# Reading a nanobody interface on a bacterial MPN domain protein

The target is a bacterial MPN domain-containing protein, and the sequence here may be just one domain of it. The site combines two helical stretches, a pair of strands and the loops around them. The binder is a 119-residue nanobody.

Target sequence: MNDAAAKLSITDWAKEDRPREKMLLKGVASLSNAELLAIILGSGSSKETAVALSQRILLSVDNDLNRLGKIEISKLIANFKGVGQAKAISIVACMELGKRRGNSGLAQRQQITCSLDIYKYFQPLMCDLPHEEFWILLLDRGNKIIDRVRISQGGVWETVVDSKIIFKEALLRLASGLVLCHNHPSGNLKPSEADDNVTNKIKEGAKCMDITVLDHIIVCEKTYYSYADEGKL

Starting nanobody: EVQLVESGGGLVQPGGSLRLSCAASGFTFSDYAISWVRQAPGKGLEWVSYINRSGSTTNYADSVKGRFTISRDNSKNTLYLQMNSLRAEDTASYYCARGPPAYSPAAVWGQGTLVTVSS

Here is the predicted structure of the unmutated complex.
């Protein structure tokens, strides 16, 4: 502790006012931007608390997080007394993670409207494979893609495709829709008996969980087969 | 812009016939299965029929089997529904939609054409 002892440190505050403790007691939504930034910085300076430093940083950009996110490390050090290299790196890393989160969530979810959309999604992943792979596509209630998951590669589908794994992945993401997808390296579009058996098994299981199986797609290099389009789903 | 435009609806007596058309533009028609869907006044949507990409596989709701025939002409980007032996319960707005029923929440739809079957 610095001998300039006139200031209160955050540890002198009531527990419900300390940023980390406030987060635990009242949840993250209860914290101001300054309190959030104070947690990221970890400490203040000899002259001010982490919260006071964070308020000063935010005030200098008119409380605009977008302006804060554009400031380079060297300028953070130069423009804000009490911000050294470690704190500047922490701010930039935090802002970059926030930017990446924004880009990953809202603008990127493709909506599935037809079997061709599914084929175009999987063809680059599957077209050159020398062996069979079985994948699922997980969809929300609007048929927007939540995730894709590889279930197996190679082997006999009836013994290798585990319905418990498929439904685990679907339930973990709260999927409302499910697409089955696999490739035939031979180029044969015709579903096998094993393909039909897996399709029926998963369809029956999904029905019990109110998950809609939209389609089963067999991918080949230049074209595909759709169970739904052919009336076999 | 992807578009589906239905036509051919109208007023017809019970036992009569109509042929509906759906003109497609803005996408490669031959790459898609297409459906007919109808909605009676005050009722929900009822799937009627679909046809696969090539036209080789067709399927019908039980309520229309034997009376309705779906077809397509990929060279003209047009889907057809021939409706014979029409009944009062066939009165509805008829829509074409891209894809089979499983894709309905997100499918591309036309604006519909009204078919009225009454004396």
């Amino acid at each position: 502790m610095n001998d300039a002892a006139a200031k209160l440190s955050i540890t002198d505050w009531a527990k419900e006012d300390r940023p980390r403790e406030k987060m635990l007691l009242k949840g993250v939504a209860s914290l101001s931007n300054a309190e959030l930034l104070a947690i990221i910085l970890g400490s203040g300076s000899s002259k001010e608390t982490a919260v006071a430093l964070s308020q000063r940083i935010l005030l200098s950009v008119d409380n605009d997080l977008n302006r804060l996110g554009k400031i380079e490390i060297s300028k953070l050090i130069a423009n804000f007394k009490g911000v050294g290299q470690a704190k500047a790196i922490s701010i930039v890393a935090c802002m970059e993670l926030g930017k990446r989160r924004g880009n990953s969530g809202l603008a990127q979810r493709q909506q599935i409207t037809c079997s061709l959309d599914i084929y175009k999604y999987f063809q680059p992943l599957m077209c050159d494979l020398p062996h069979e792979e079985f994948w699922i596509l997980l969809l929300d209630r609007g048929n927007k893609i939540i995730d894709r998951v590889r279930i197996s590669q190679g082997g006999v589908w009836e013994t290798v495709v585990d319905s418990k794994i498929i439904f685990k992945e679907a339930l973990l993401r709260l999927a409302s829709g499910l697409v089955l997808c696999h490739n035939h390296p031979s180029g044969n579009l015709k579903p096998s008996e094993a393909d039909d058996n897996v399709t029926n098994k998963i369809k029956e299981g999904a029905k019990c969980m109110d998950i809609t199986v939209l389609d089963h797609i067999i991918v080949c290099e230049k074209t595909y087969y759709s169970y739904a389009d052919e009336g076999k789903l | 812009e992807v578009q589906l435009v239905e036509s051919g609806g109208g007023l017809v007596q019970p036992g009569g016939s109509l042929r509906l058309s759906c003109a497609a533009s803005g996408f490669t028609f031959s790459d898609y299965a297409i459906s007919w869907v109808r909605q009676a006044p005050g009722k929900g949507l009822e799937w009627v029929s679909y046809i696969n990409r090539s036209g080789s596989t067709t399927n019908y709701a039980d309520s229309v089997k034997g009376r309705f025939t779906i077809s397509r002409d990929n060279s003209k980007n047009t889907l057809y529904l021939q409706m014979n032996s029409l009944r009062a319960e066939d009165t509805a707005s008829y829509y074409c939609a891209r894809g089979p029923p499983a894709y309905s929440p997100a499918a591309v739809w036309g604006q519909g054409t009204l078919v009225t079957v009454s004396s």

Both chains are numbered sequentially, with no antibody numbering scheme. All structures and binding effects are computed, and none has been tested by experiment. Each candidate mutates the current lead, initially the starting nanobody, and is compared with it.

## CDR2 and the middle of CDR3

Q: How does N52->M, in CDR2, stack up against the current lead on predicted binding?

A: Behind it. N52 hydrogen-bonds to the target's E230. Methionine packs against D229 and E230 but cannot donate that bond, and the binder's A33 and Y50 lose contacts too. This suggests the acidic patch prefers a polar partner.

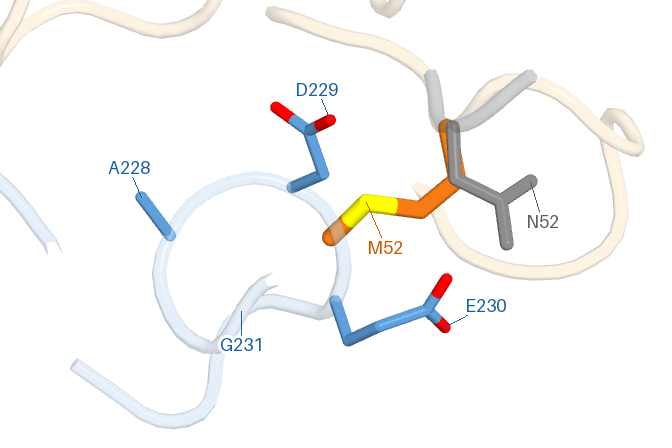
N52->M near target A228, D229, E230 and G231, with the old side chain gray, the new one orange and target residues blue. Only one of the repeated predictions is pictured each time, with dashes for its possible hydrogen bonds; only those that persist from model to model count as bonds in the text.

Q: Does Y103->G, in CDR3, raise, lower or preserve predicted binding?

A: It lowers it sharply. The tyrosine lies against target I112, T113, C114, S115, I118, L214 and D215, and hydrogen-bonds to D215. Glycine has no side chain to do either job, and the complex can no longer be modeled reliably.

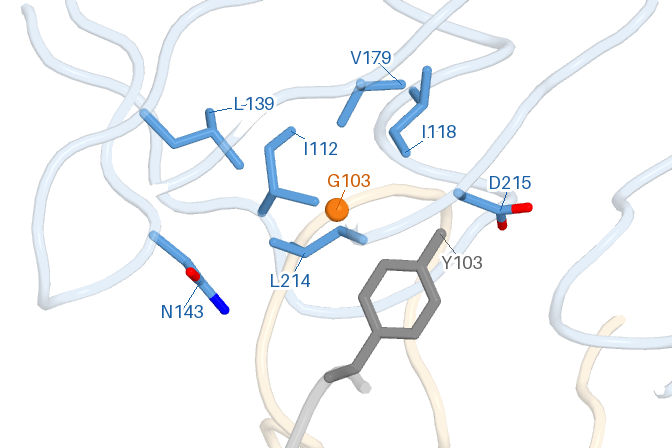
Y103->G laid onto the earlier design's pose, near target I112, I118, L214 and D215.

Q: Is Y32->R + N59->E, in CDR1 and CDR2, a predicted improvement?

A: No, a large regression. Y32 rests on target C114 and L116, while N59 only grazes G231. The candidate has no dependable docking position. Arginine may suit that nonpolar surface poorly, but we cannot separate the two mutations.

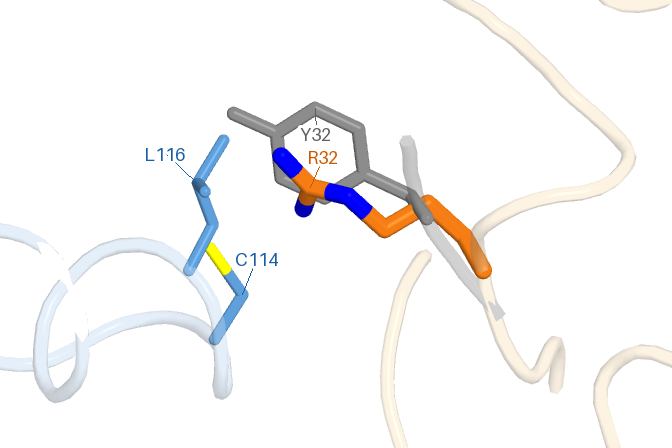
Y32->R beside target C114 and L116.

Q: Where does Y103->S stand against the current lead in predicted binding?

A: Far behind, again with an uncertain binding geometry. Serine keeps a hydroxyl, but presumably it is too short to reach target D215 as tyrosine does or to cover I112, I118 and L214.

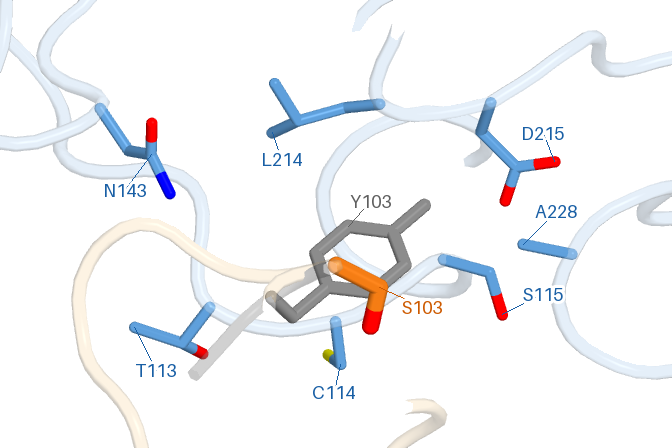
Y103->S laid onto the earlier design's pose, near target T113, C114, L214 and D215.

Q: Is Y50->F + Y103->W expected to raise, lower or preserve binding?

A: To lower it. In CDR2, F50 still touches target D229 and G231, but without the hydroxyl it loses the backbone hydrogen bonds to A228 and G231. W103 keeps much of the tyrosine's packing but gives up target S115 and D215. Either mutation could contribute.

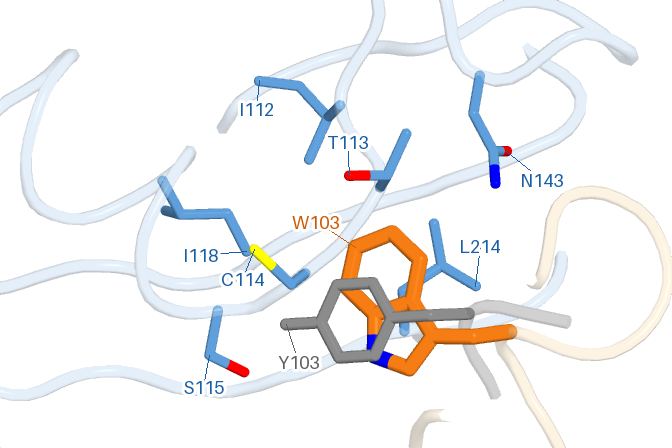
Y103->W among target I112, T113, C114, I118 and L214.

Q: Does Y103->W alone improve predicted binding?

A: No, it is a regression, though milder than with glycine or serine. Tryptophan covers target I112, T113, C114, I118 and L214, yet again misses S115 and the D215 hydrogen bond. The binder's R53 also loses its bond to the target's Y224 backbone. Aromatic bulk seems to supply only part of what tyrosine offers.

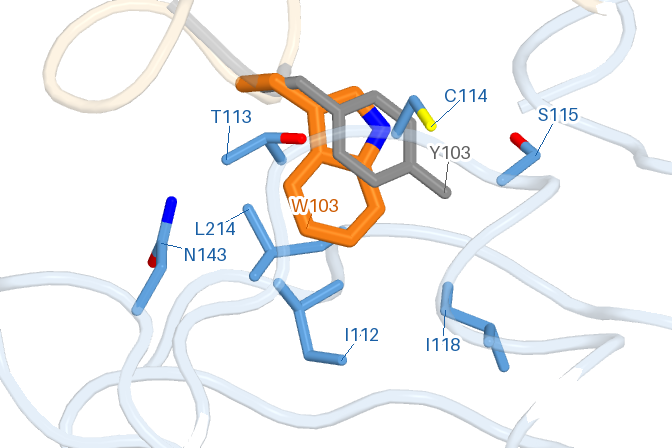
Y103->W as a single mutation, near target I112, S115, I118 and L214.

## CDR1 and the length of CDR3

Q: How does the CDR1 pair Y32->R + A33->S compare with the current lead?

A: It is predicted to fall far behind. In the lead, Y32 meets target C114 and L116, and A33 meets D229; the candidate cannot be placed with confidence. Arginine at 32 is common to two large setbacks, which makes it suspect, but neither isolates it.

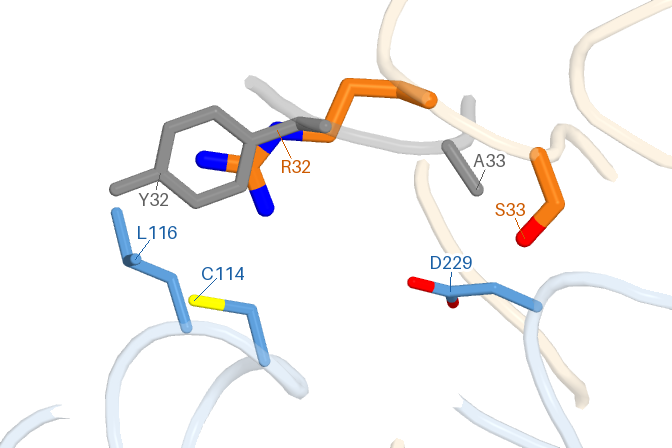
Y32->R + A33->S near target C114, L116 and D229.

Q: Does P105->K, in CDR3, raise, lower or preserve modeled binding?

A: It raises it greatly. Proline only brushes the target's N143, whereas lysine hydrogen-bonds to the backbone of target R141. A long, flexible donor probably helps by reaching a loop that proline leaves almost unused. This candidate becomes the current lead, and K105 carries forward.

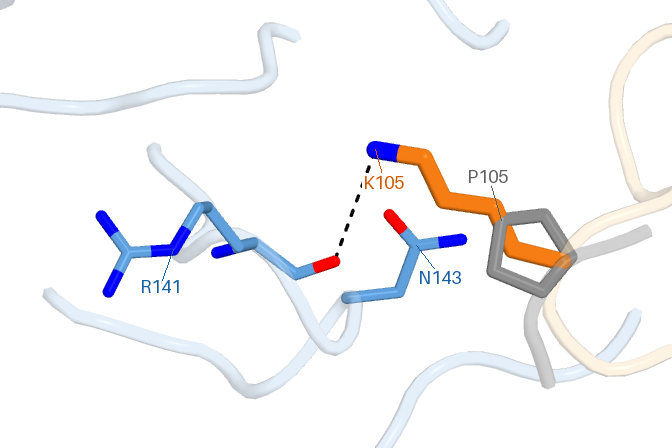
P105->K beside target R141 and N143.

Q: Does Y50->I + Y103->N represent a predicted improvement?

A: No, a severe regression. Position 50 trades contact with target G231 for D229. N103 retains only L214 from the tyrosine's broad footprint and makes no bond to D215. That loss fits the earlier results at 103, although I50 may share the blame.

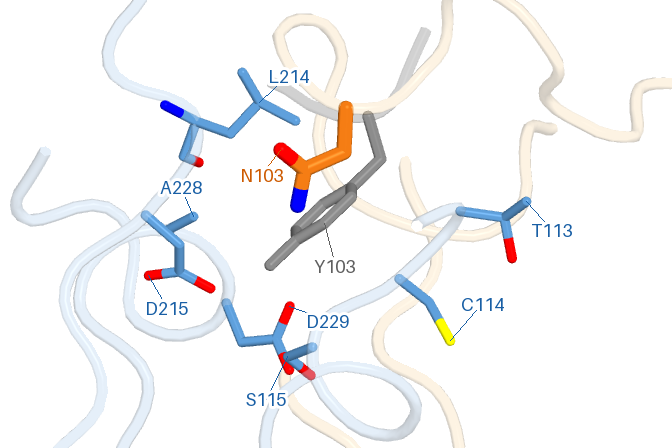
Y103->N near target T113, C114, L214 and D215.

Q: How does Y32->P, in CDR1, measure up to the current lead on predicted binding?

A: Ahead of it. Proline keeps the contact with target C114, and the gains appear nearby. The binder's F27 now meets target L116, and its D31 lies against target Y224, hydrogen-bonding through its own backbone. The binder's T57 loses a bond to target E230. Proline may shape CDR1 so that its neighbors sit better. P32 joins K105 in the current lead.

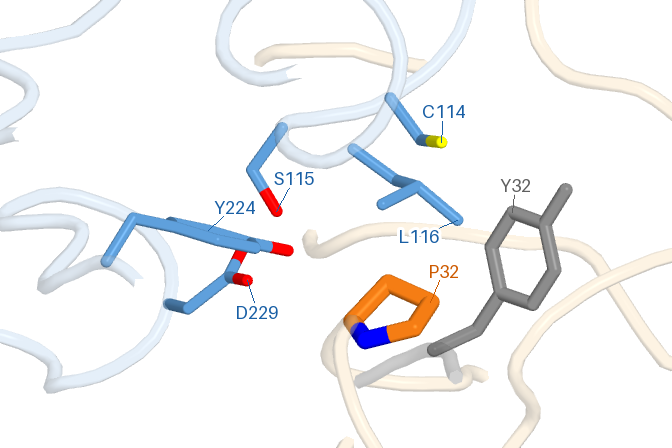
Y32->P near target C114, L116 and Y224.

Q: Is Y103->T predicted to raise, lower or preserve binding?

A: To lower it substantially. Threonine hydrogen-bonds to the target's T113 backbone but packs only against T113 and L214. The bond to target D215 disappears, as does the one from binder K105 to target R141. New hydrogen bonds apparently cannot repay the loss of the ring.

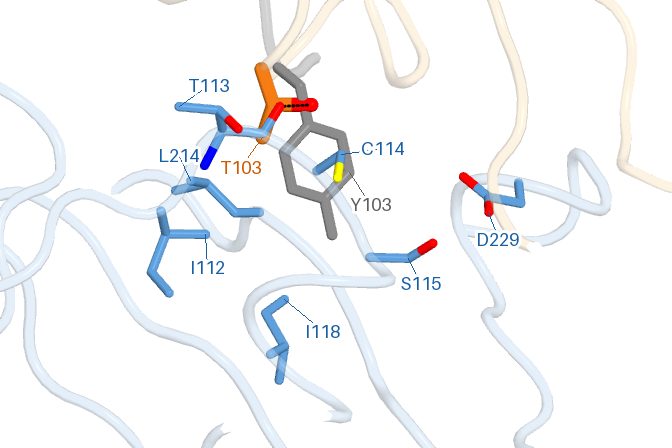
Y103->T among target I112, T113, I118 and L214.

## The loops facing the target's helices

Q: Does A33->R, in CDR1, improve expected binding?

A: No, it is a major regression. A33 sits against target D229 and hydrogen-bonds to it through its backbone. Arginine might seem a natural partner for aspartate, yet it forms no salt bridge, bonding instead to the target's A228 backbone. Binder F27, P100 and K105 all lose contacts, suggesting that the long side chain unsettles the fit.

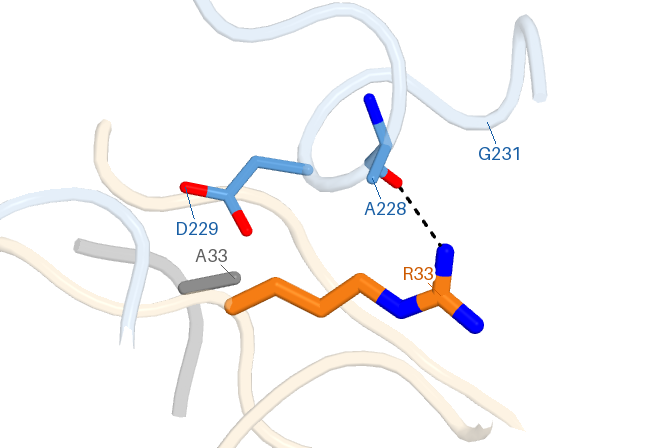
A33->R near target A228, D229 and G231.

Q: How does D31->S + Y103->E, in CDR1 and CDR3, fare against the current lead?

A: It is predicted to trail far behind, with no trustworthy arrangement of the complex. D31 touches target L116 and Y224 in the lead. Glutamate at 103 removes the ring and could put a negative charge beside target D215. That is a plausible cause, but the effect of S31 is unresolved.

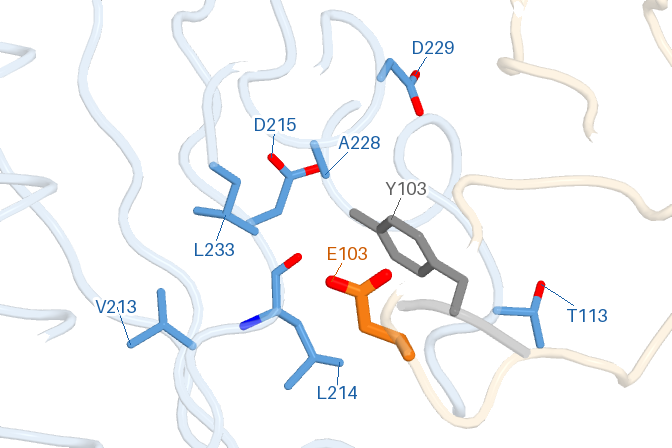
Y103->E near target T113, L214 and D215.

Q: Does F27->W, in CDR1, raise, lower or preserve predicted binding?

A: It roughly preserves it. Phenylalanine touches target L116, while tryptophan finds no consistent contact. We can infer that this edge contact matters little, and the lead keeps F27.

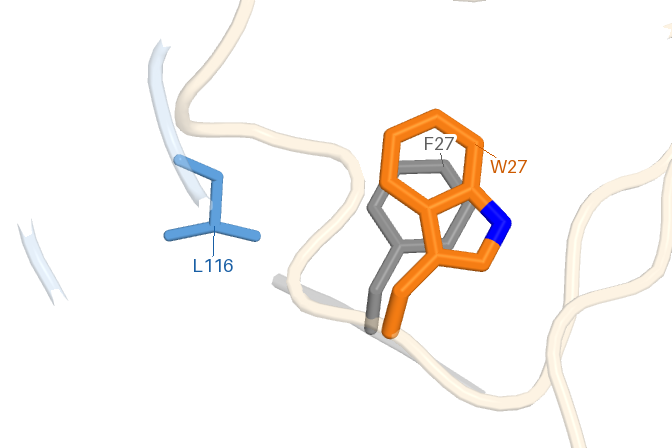
F27->W beside target L116.

Q: Is T57->F + P100->A, in CDR2 and CDR3, an improvement in modeled binding?

A: Yes, an improvement. Threonine hardly reaches target E230, but phenylalanine lies across E230 and G231. A100 keeps the proline's contact with target A228 and releases D229. The binder's Y50 regains its contact with D229 and its bond to the A228 backbone. Added coverage, extra room or both may explain the gain, and both mutations enter the lead.

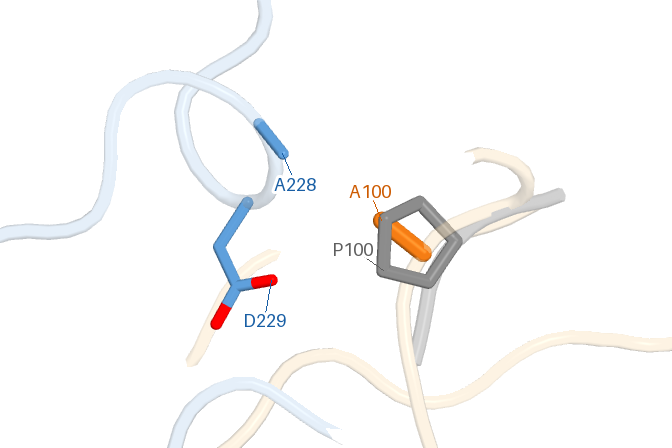
P100->A beside target A228 and D229.

## The whole interface

The best design overall carries Y32->P + T57->F + P100->A + P105->K. It is predicted to bind far better than the starting nanobody, and its interface is modeled with confidence.

Final nanobody: EVQLVESGGGLVQPGGSLRLSCAASGFTFSDPAISWVRQAPGKGLEWVSYINRSGSFTNYADSVKGRFTISRDNSKNTLYLQMNSLRAEDTASYYCARGAPAYSKAAVWGQGTLVTVSS

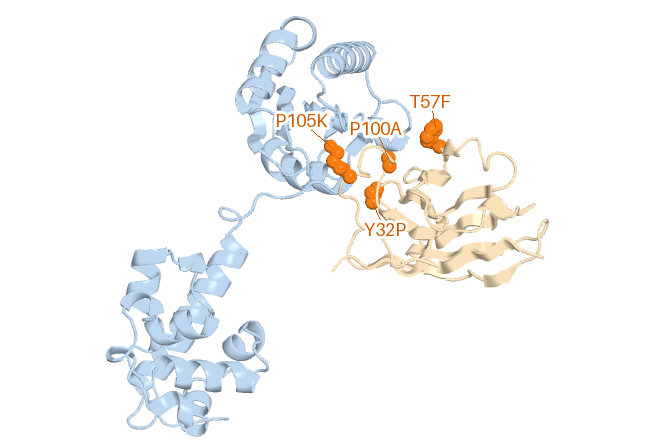
The final complex, with the target pale blue, the binder pale orange and side chains that differ from the start as orange spheres.

Above all, the predictions favor tyrosine at binder position 103, where it spreads over target I112 to S115, I118 and L214 and hydrogen-bonds to D215. Tryptophan is a partial substitute, and every candidate with a small or polar nonaromatic residue there falls far behind. At 105, they favor lysine, reaching the target's R141 backbone.

Along target A228 to G231, the models favor a small A33, a hydrogen-bonding N52, and F57 with A100 as a pair. Y50 bonds to the target backbone here, though it is never mutated alone. Against target C114 and L116, they favor a compact P32, with binder D31 meeting Y224, while position 27 tolerates either aromatic tried. The binder's R53 bonds to target T223 and Y224, and its R98 forms a salt bridge with D117, but neither is tested by mutation.

The predictions argue against losing the ring at 103, methionine at 52, arginine at 33 and, less certainly, arginine at 32.